The target was a HIT domain-containing protein from Tardiphaga, possibly a single domain of a longer chain. The site spanned several loops and two helical stretches, mixing hydrophobic side chains with charged ones.

Target sequence: MAAPSWSLHEQLQQDTIDIGDLPLSRALVVKDAHYPWLMLVPRRADTTEIIDLDEVAQGQLMTEINRVGRALKEITKCDKLNVAALGNMVPQLHVHIIARRKTDAAWPRPIWGVMPPLAHDAAEVQRFISELRRKIWLG

Starting nanobody (VHH) sequence: QVQLVESGGGLVRTGGSLRLSCAASGSISSTNRMKWYRQAPGLQREWIATILSSGRTQYASSVEGRFTGSRENEETVYLYLNNLEPEDTAVYYCEVRDLLGPPGYWGQGTQVTVSS

Predicted starting complex, target first:
């Protein structure tokens, strides 16, 4: 029986803009203008939790979280990064990396359940994505 | 290099209305966002509205339905305060910022006082 191929869960695809692939994960920007908000989704079939990854992939995931987190912090000059994997609504393993400011709409709470998403202005989000790509892959 | 001036505050009775203005001067990005906050004495500054460069807005639940934000141009936004209540008494601030880069610019605030 052939191994199942990986695909991005439909809900995550709807909620995000694809910005590129790292060795393990697809990197995405979440469609909510309230927060500079990235998502990493390991490209492994049938993976719902970090513990489903083998030890090498877990290490690679942490490396990618670090690389993306450093880029995000440098670009945004945020007060804090939040890093979380919450899978109750969408079970496919995905890791949030969120730039938080003490003035953002949800501070000091986690961002979930605080505000409905605010659609980005196209020019703003494209400039953000360009800076992210430069820092993550070219820098 | 960017200065913000809030204006339009004042004393008003419960149920009254005010229009606040926030005007930026200096070099600001045409894709800026402007945000309104308020701070009552002894409390932390509270976010109340975001106005994107397109004019797209969103409000904190505490003011939704009573406050309306609008953008006149790249440098000026308004906040219309309707059906004011005593708990709306605060200094109202605006912030202009880009999504990227350093912290945004703030004004000095405008006082809103709502009497019973």
């Amino acid at each position: 029986m052939a191994a199942p191929s990986w695909s991005l869960h439909e809900q995550l695809q709807q909620d995000t803009i694809d910005i590129g692939d790292l060795p393990l994960s697809r990197a995405l920007v979440v469609k909510d203008a309230h927060y500079p908000w990235l998502m990493l989704v390991p490209r492994r079939a049938d993976t719902t939790e970090i513990i489903d990854l083998d030890e090498v992939a877990q290490g690679q995931l942490m490396t990618e979280i670090n690389r993306v987190g450093r880029a995000l912090k440098e670009i945004t000059k945020c007060d804090k990064l939040n890093v979380a994997a919450l899978g109750n609504m969408v079970p496919q393993l995905h890791v949030h990396i969120i730039a938080r400011r003490k003035t953002d709409a949800a501070w000091p709470r986690p961002i979930w359940g605080v505000m409905p998403p605010l659609a980005h202005d196209a020019a703003e989000v494209q400039r953000f994505i360009s800076e992210l790509r430069r820092k993550i892959w070219l820098g | 290099q960017v200065q913000l001036v809030e204006s339009g505050g004042g004393l008003v009775r419960t149920g009254g209305s005010l229009r606040l203005s926030c005007a930026a001067s200096g070099s600001i990005s045409s894709t800026n966002r402007m945000k309104w906050y308020r701070q009552a004495p002894g409390l932390q500054r509270e976010w109340i509205a975001t106005i994107l460069s397109s004019g797209r807005t969103q409000y904190a639940s505490s003011v939704e339905g009573r406050f309306t934000g609008s953008r006149e141009n790249e440098e000026t936004v308004y906040l219309y305060l309707n059906n004011l209540e005593p708990e709306d008494t605060a200094v109202y601030y605006c912030e202009v910022r880009d999504l990227l880069g350093p912290p945004g610019y703030w004004g000095q605030g405008t006082q809103v006082t709502v009497s019973s």

Both chains are numbered sequentially, without an antibody numbering scheme. All structures and binding effects were computed rather than measured, and may be mistaken. Each step modified the parent, meaning the best design up to that point.

Step 1 changed R to L at position 56, in CDR2. The variant was predicted to bind far less avidly than the parent. The arginine had rested against target L118 and A119 and hydrogen-bonded to the A119 backbone. A leucine side chain cannot make that bond, which may have mattered, but no reliable complex emerged to inspect.

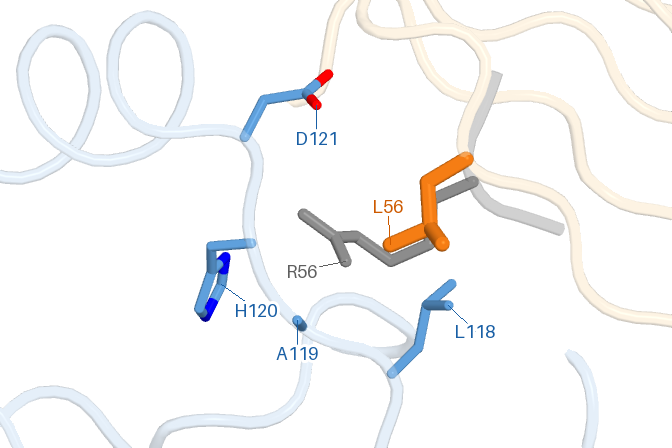
R to L at position 56 near target L118, A119 and D121, with the old side chain gray, the new one orange and target residues blue. Only one of the repeated predictions is pictured each time, with dashes for its possible hydrogen bonds; the text follows the consensus of the predictions, so the two can differ.

Step 2 changed R to L at position 97, in CDR3. The modelled hold on the target was about unchanged. The arginine had lain against target R101, positive charge beside positive charge, whereas leucine only grazed it. Relief from repulsion may have been offset by lost packing, and the parent stayed.

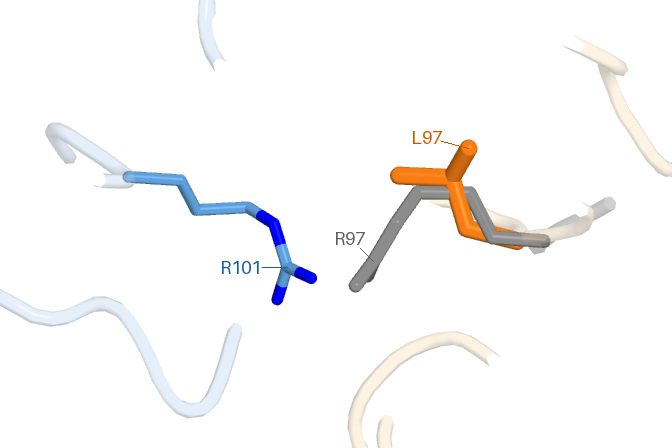
R to L at position 97 beside target R101.

Step 3 changed E to A at position 95, in CDR3. Predicted binding was much weaker. The glutamate had only brushed target T103, yet without it the binder could not be placed reliably. So small a contact did not explain the result.

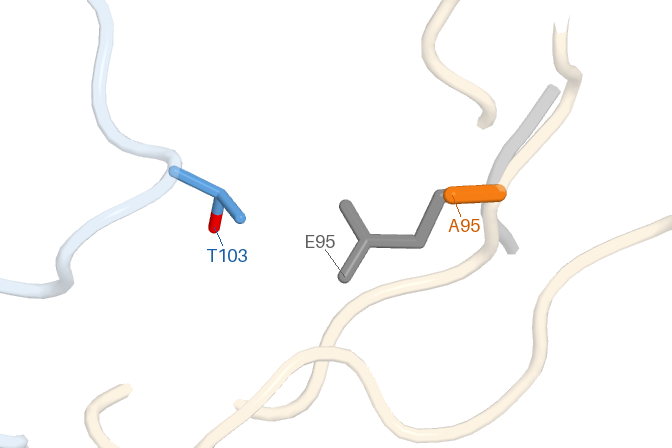
E to A at position 95 near target T103, with the variant laid onto the parent's pose.

Step 4 changed R to H at position 97. This binder was expected to bind about as avidly as the parent, which was retained. Histidine, shorter and mostly uncharged, made little contact with target R101, and binder Q58 lost a hydrogen bond to the backbone of target P117. Again, easing the like-charge pairing brought no net benefit.

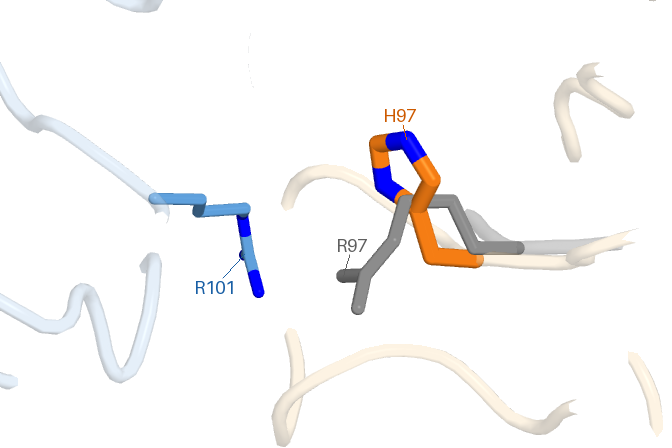
R to H at position 97 beside target R101.

Step 5 combined R to K at position 33, in CDR1, with L to F at position 99, in CDR3. The predicted hold loosened sharply, leaving no dependable pose. Binder R33 had formed a salt bridge with target E124 and a hydrogen bond to the target A33 backbone, while binder L99 had touched target E124 and F128. Lysine keeps the charge but lacks arginine's spread of hydrogen-bond donors. The two replacements' effects could not be separated.

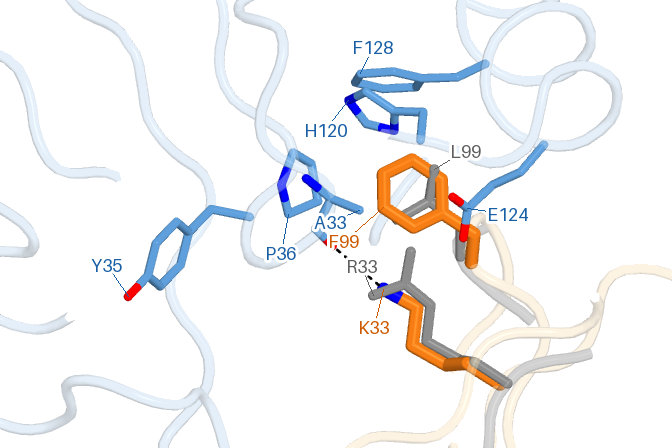
R to K at position 33 and L to F at position 99 among target A33, Y35, E124 and F128.

Step 6 changed L to W at position 99 alone. Computed binding was stronger, and this variant became the parent. Tryptophan kept leucine's contacts with target E124 and F128, reached Y35, P36 and H120 as well, and made a hydrogen bond from its backbone to target R101. Binder K35 also gained a bond to the target T103 backbone. The ring probably filled a largely aromatic pocket that leucine had left partly empty.

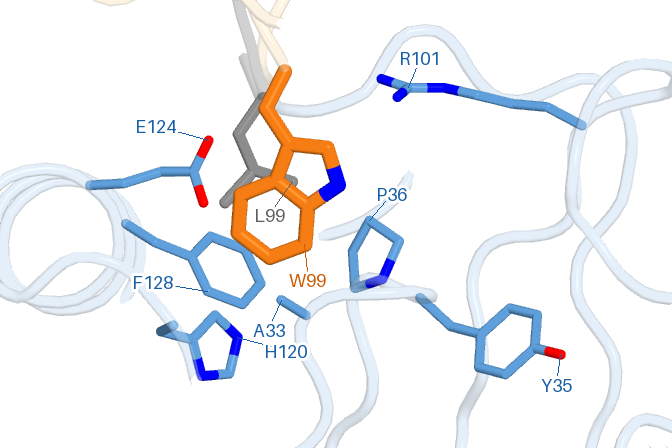
L to W at position 99 among target Y35, P36, R101, H120, E124 and F128.

Step 7 changed L to F at position 100, in CDR3. The binder was predicted to bind much less avidly than the parent. Phenylalanine kept the contacts with target I75, R127 and F128 and added E131. Elsewhere, however, binder K35 lost its bond to target T103, binder W47 left target H34, and the backbone of binder S53 released target D121. Fitting a second ring beside binder W99 may have shifted the whole interface.

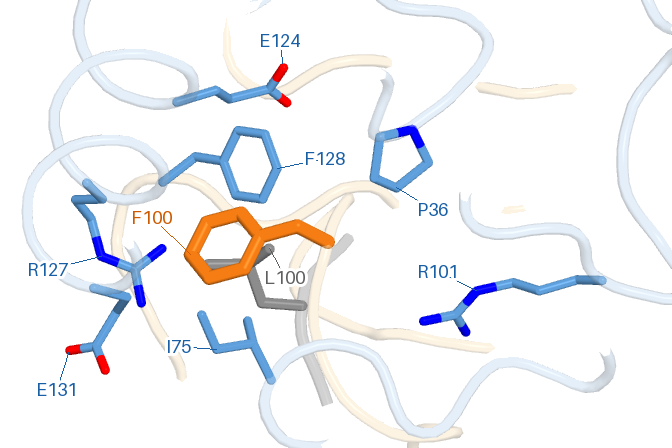
L to F at position 100 among target I75, R127, F128 and E131.

Step 8 paired W to Y at position 99 with L to Y at position 100. The modelled hold loosened greatly. Both tyrosines packed broadly, the first gaining a hydrogen bond to the target Y35 backbone and the second one to target R127. Yet binder K35, W47 and S53 lost the same contacts as in step 7, suggesting that local gains did not make up for disruption elsewhere.

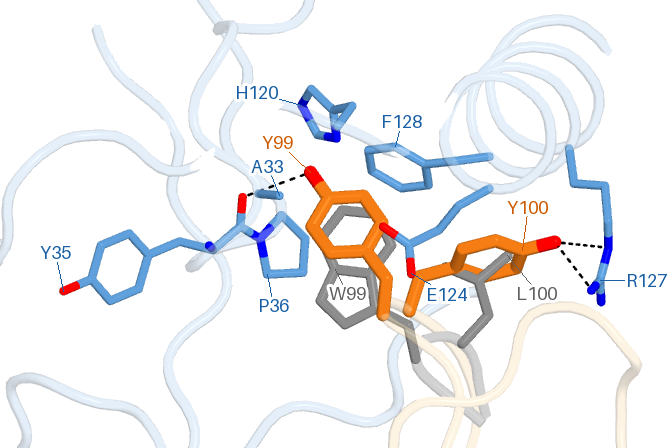
W to Y at position 99 and L to Y at position 100 near target Y35, P36, R127 and F128.

Step 9 changed R to V at position 33. Predicted binding was far weaker, and no trustworthy complex formed. Short, nonpolar valine could reproduce neither the salt bridge to target E124 nor the bond to the target A33 backbone, so those links were probably important.

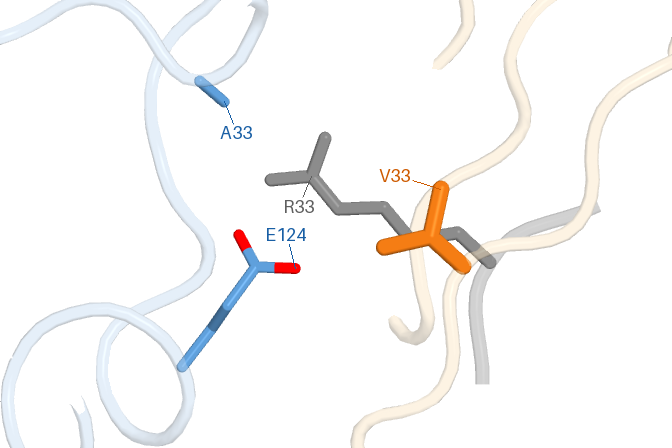
R to V at position 33 near target A33 and E124.

Step 10 changed R to K at position 97. The variant was expected to bind less avidly than the parent. Lysine still set a positive charge against target R101, while binder W47, Q58 and L100 lost packing with target H34, P116 and R127, respectively. The local contacts did not account for these wider losses.

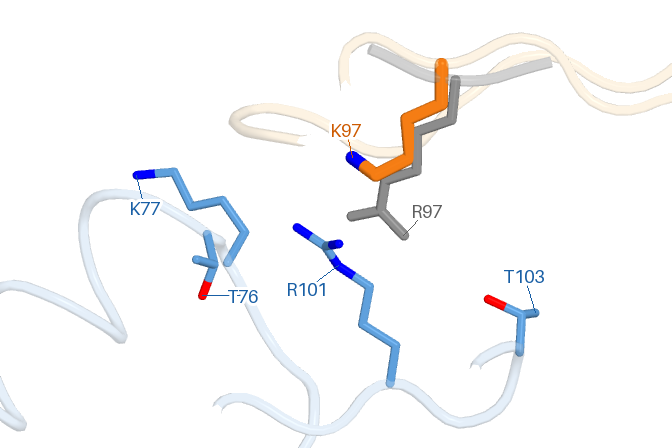
R to K at position 97 near target K77, R101 and T103.

Step 11 combined R to S at position 56 with W to F at position 99. The computed hold loosened. Phenylalanine preserved tryptophan's contacts and added target A33. Serine made no lasting contact, giving up arginine's packing, its bond to target A119 and the salt bridge it had by then formed with target D121. That made position 56 the likelier cause, though it was not isolated.

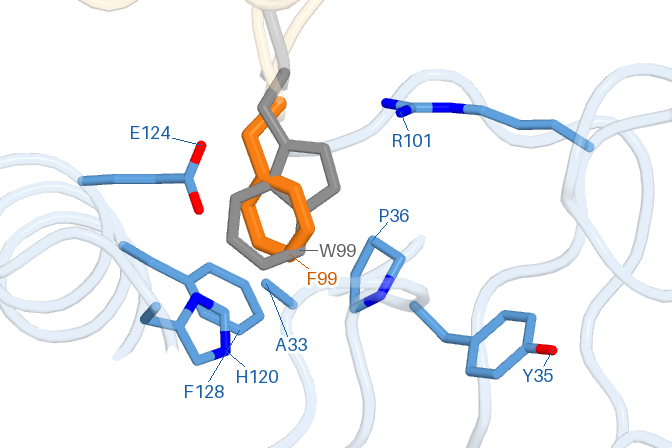
W to F at position 99 among target A33, Y35, P36, H120 and F128.

Step 12 changed R to D at position 33. Modelled binding was much weaker, with no credible pose. Aspartate removed arginine's hydrogen-bond donors and presumably put a negative charge near target E124, where a salt bridge had been.

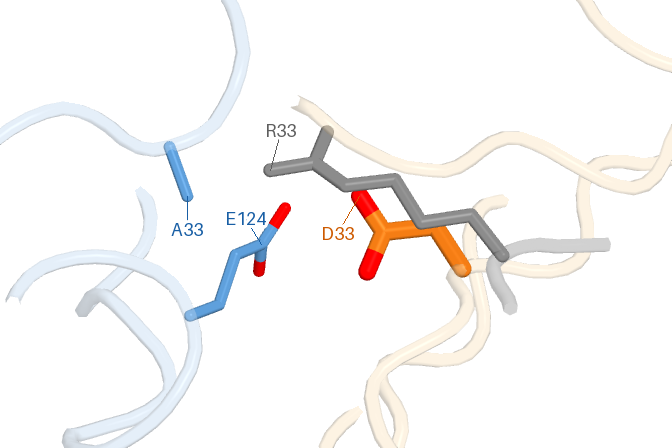
R to D at position 33 near target A33 and E124.

Step 13 paired T to I at position 31, in CDR1, with E to D at position 95. This binder was predicted to bind less avidly than the parent. Isoleucine lacked the hydroxyl that had bonded to target R127, although binder N32 picked up a bond to that residue. The shorter aspartate lost the faint contact with target T103, and binder K35 and W99 each lost a hydrogen bond. Either replacement could have been responsible.

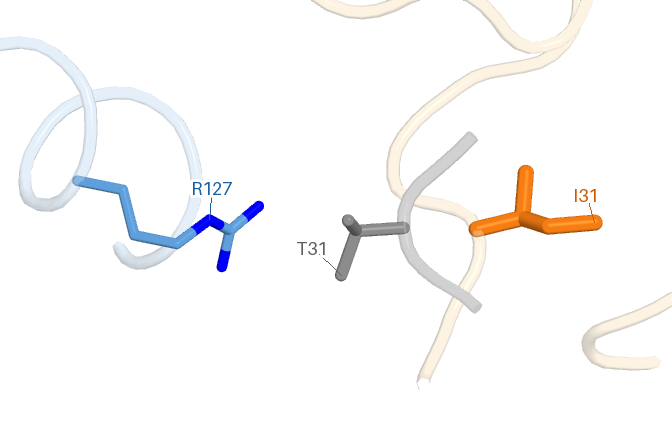
T to I at position 31 beside target R127.

Step 14 changed Q to D at position 58, in CDR2. The predicted hold tightened, and the variant became the parent. Aspartate kept the hydrogen bond to target H34 and the packing on L118, but gave up glutamine's contacts with M115, P116 and P117. The shorter contact list did not explain the gain, though a carboxylate may have been a better partner for the histidine.

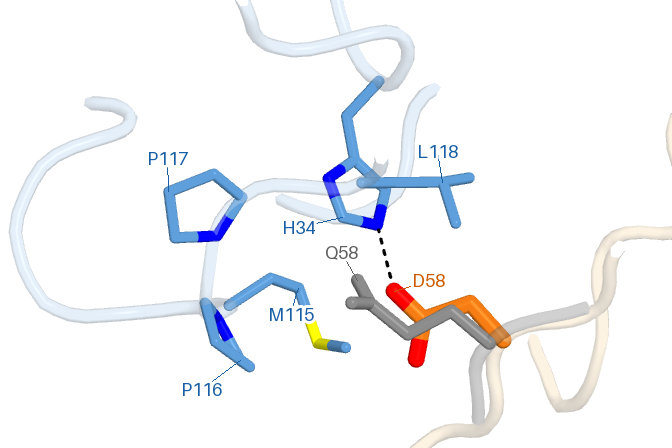
Q to D at position 58 near target H34, M115, P116, P117 and L118.

Step 15 combined R to M at position 33 with L to Q at position 100. Computed binding was far weaker, and the pose was uncertain. Methionine offered length without the charge to pair with target E124, while glutamine brought a polar group to where leucine had met target I75 and F128. Both were plausible liabilities.

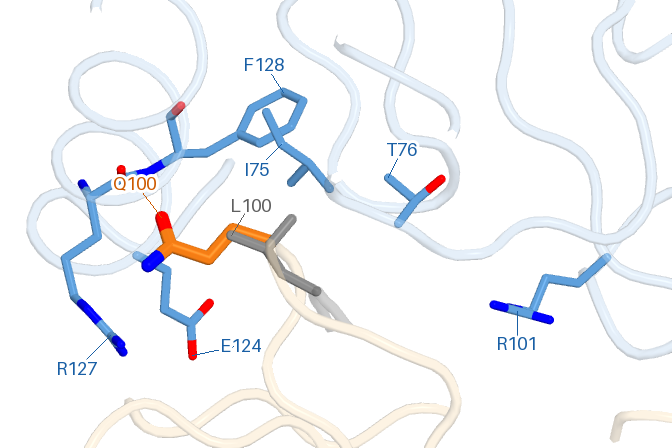
L to Q at position 100 near target I75, T76, R127 and F128.

Step 16 combined W to F at position 99 with L to F at position 100. The binder was expected to bind more avidly than the parent, and replaced it. Binder F99 retained the pocket contacts and added target A33. Binder F100 stayed on target R127 and F128, exchanging I75 for T76 and E131, and nothing was lost elsewhere. The smaller ring at 99 may have made room for the phenylalanine that fared poorly in step 7, although binder D58 was also new since then.

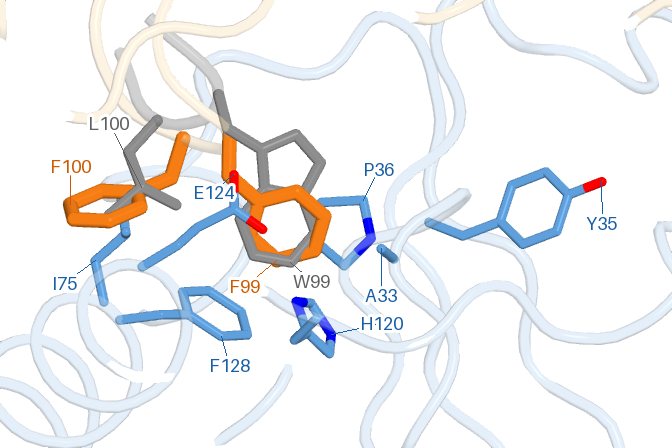
W to F at position 99 and L to F at position 100 near target Y35, P36, I75 and F128.

Step 17 paired L to F at position 52, in CDR2, with D to Q at position 58. The modelled hold loosened sharply. Phenylalanine touched target L118 but lost leucine's contact with D121, and glutamine only skimmed target H34 and L118, without the hydrogen bond. Binder S53, Y37 and W47 also lost contacts. The bulkier ring may have displaced CDR2, but the return to glutamine could have contributed too.

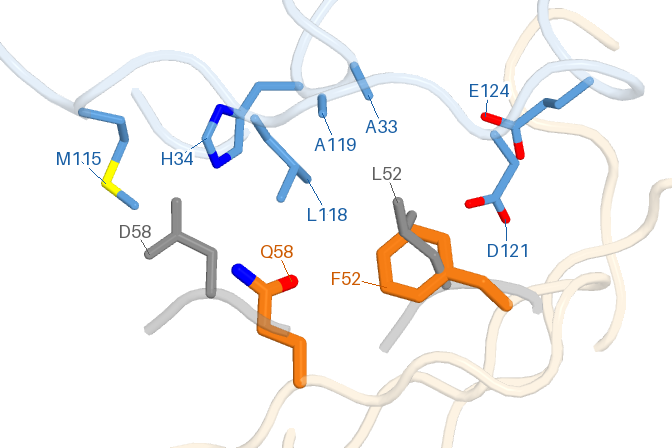
L to F at position 52 and D to Q at position 58 near target H34, L118 and D121.

The best design overall came from step 16. It carried Q to D at position 58 and L to F at positions 99 and 100, and was predicted to bind far more strongly than the starting nanobody, with a confidently modelled interface.

Final sequence: QVQLVESGGGLVRTGGSLRLSCAASGSISSTNRMKWYRQAPGLQREWIATILSSGRTDYASSVEGRFTGSRENEETVYLYLNNLEPEDTAVYYCEVRDFFGPPGYWGQGTQVTVSS

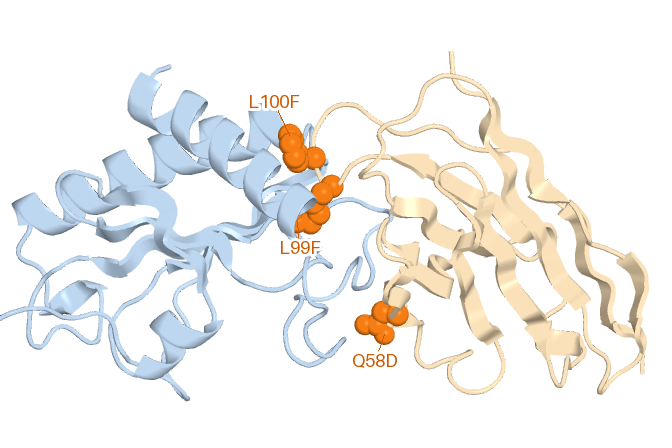
The final complex, with the target pale blue, the binder pale orange and the side chains that differ from the start shown as orange spheres.

For this target, the predictions favored an aromatic ring at binder position 99, in the pocket lined by target Y35, P36, H120 and F128, and a hydrophobic neighbor at 100. Two phenylalanines did best, whereas tryptophan beside phenylalanine, or two tyrosines, did poorly. They also favored arginine at binder position 33 for target E124 and A33, arginine at 56 for target A119 and D121, and aspartate at 58 for target H34. Throughout the improving designs, binder S53 and S54 bonded to target D121, T31 and D98 engaged target R127, and framework Y37 and W106 met target T103.

The predictions argued against replacing binder R33, R56 or E95, despite the last one's slight contact, and less conclusively against bulk at 52 or losing the hydroxyl at 31. Binder position 97 tolerated leucine or histidine without gain, while lysine was disfavored.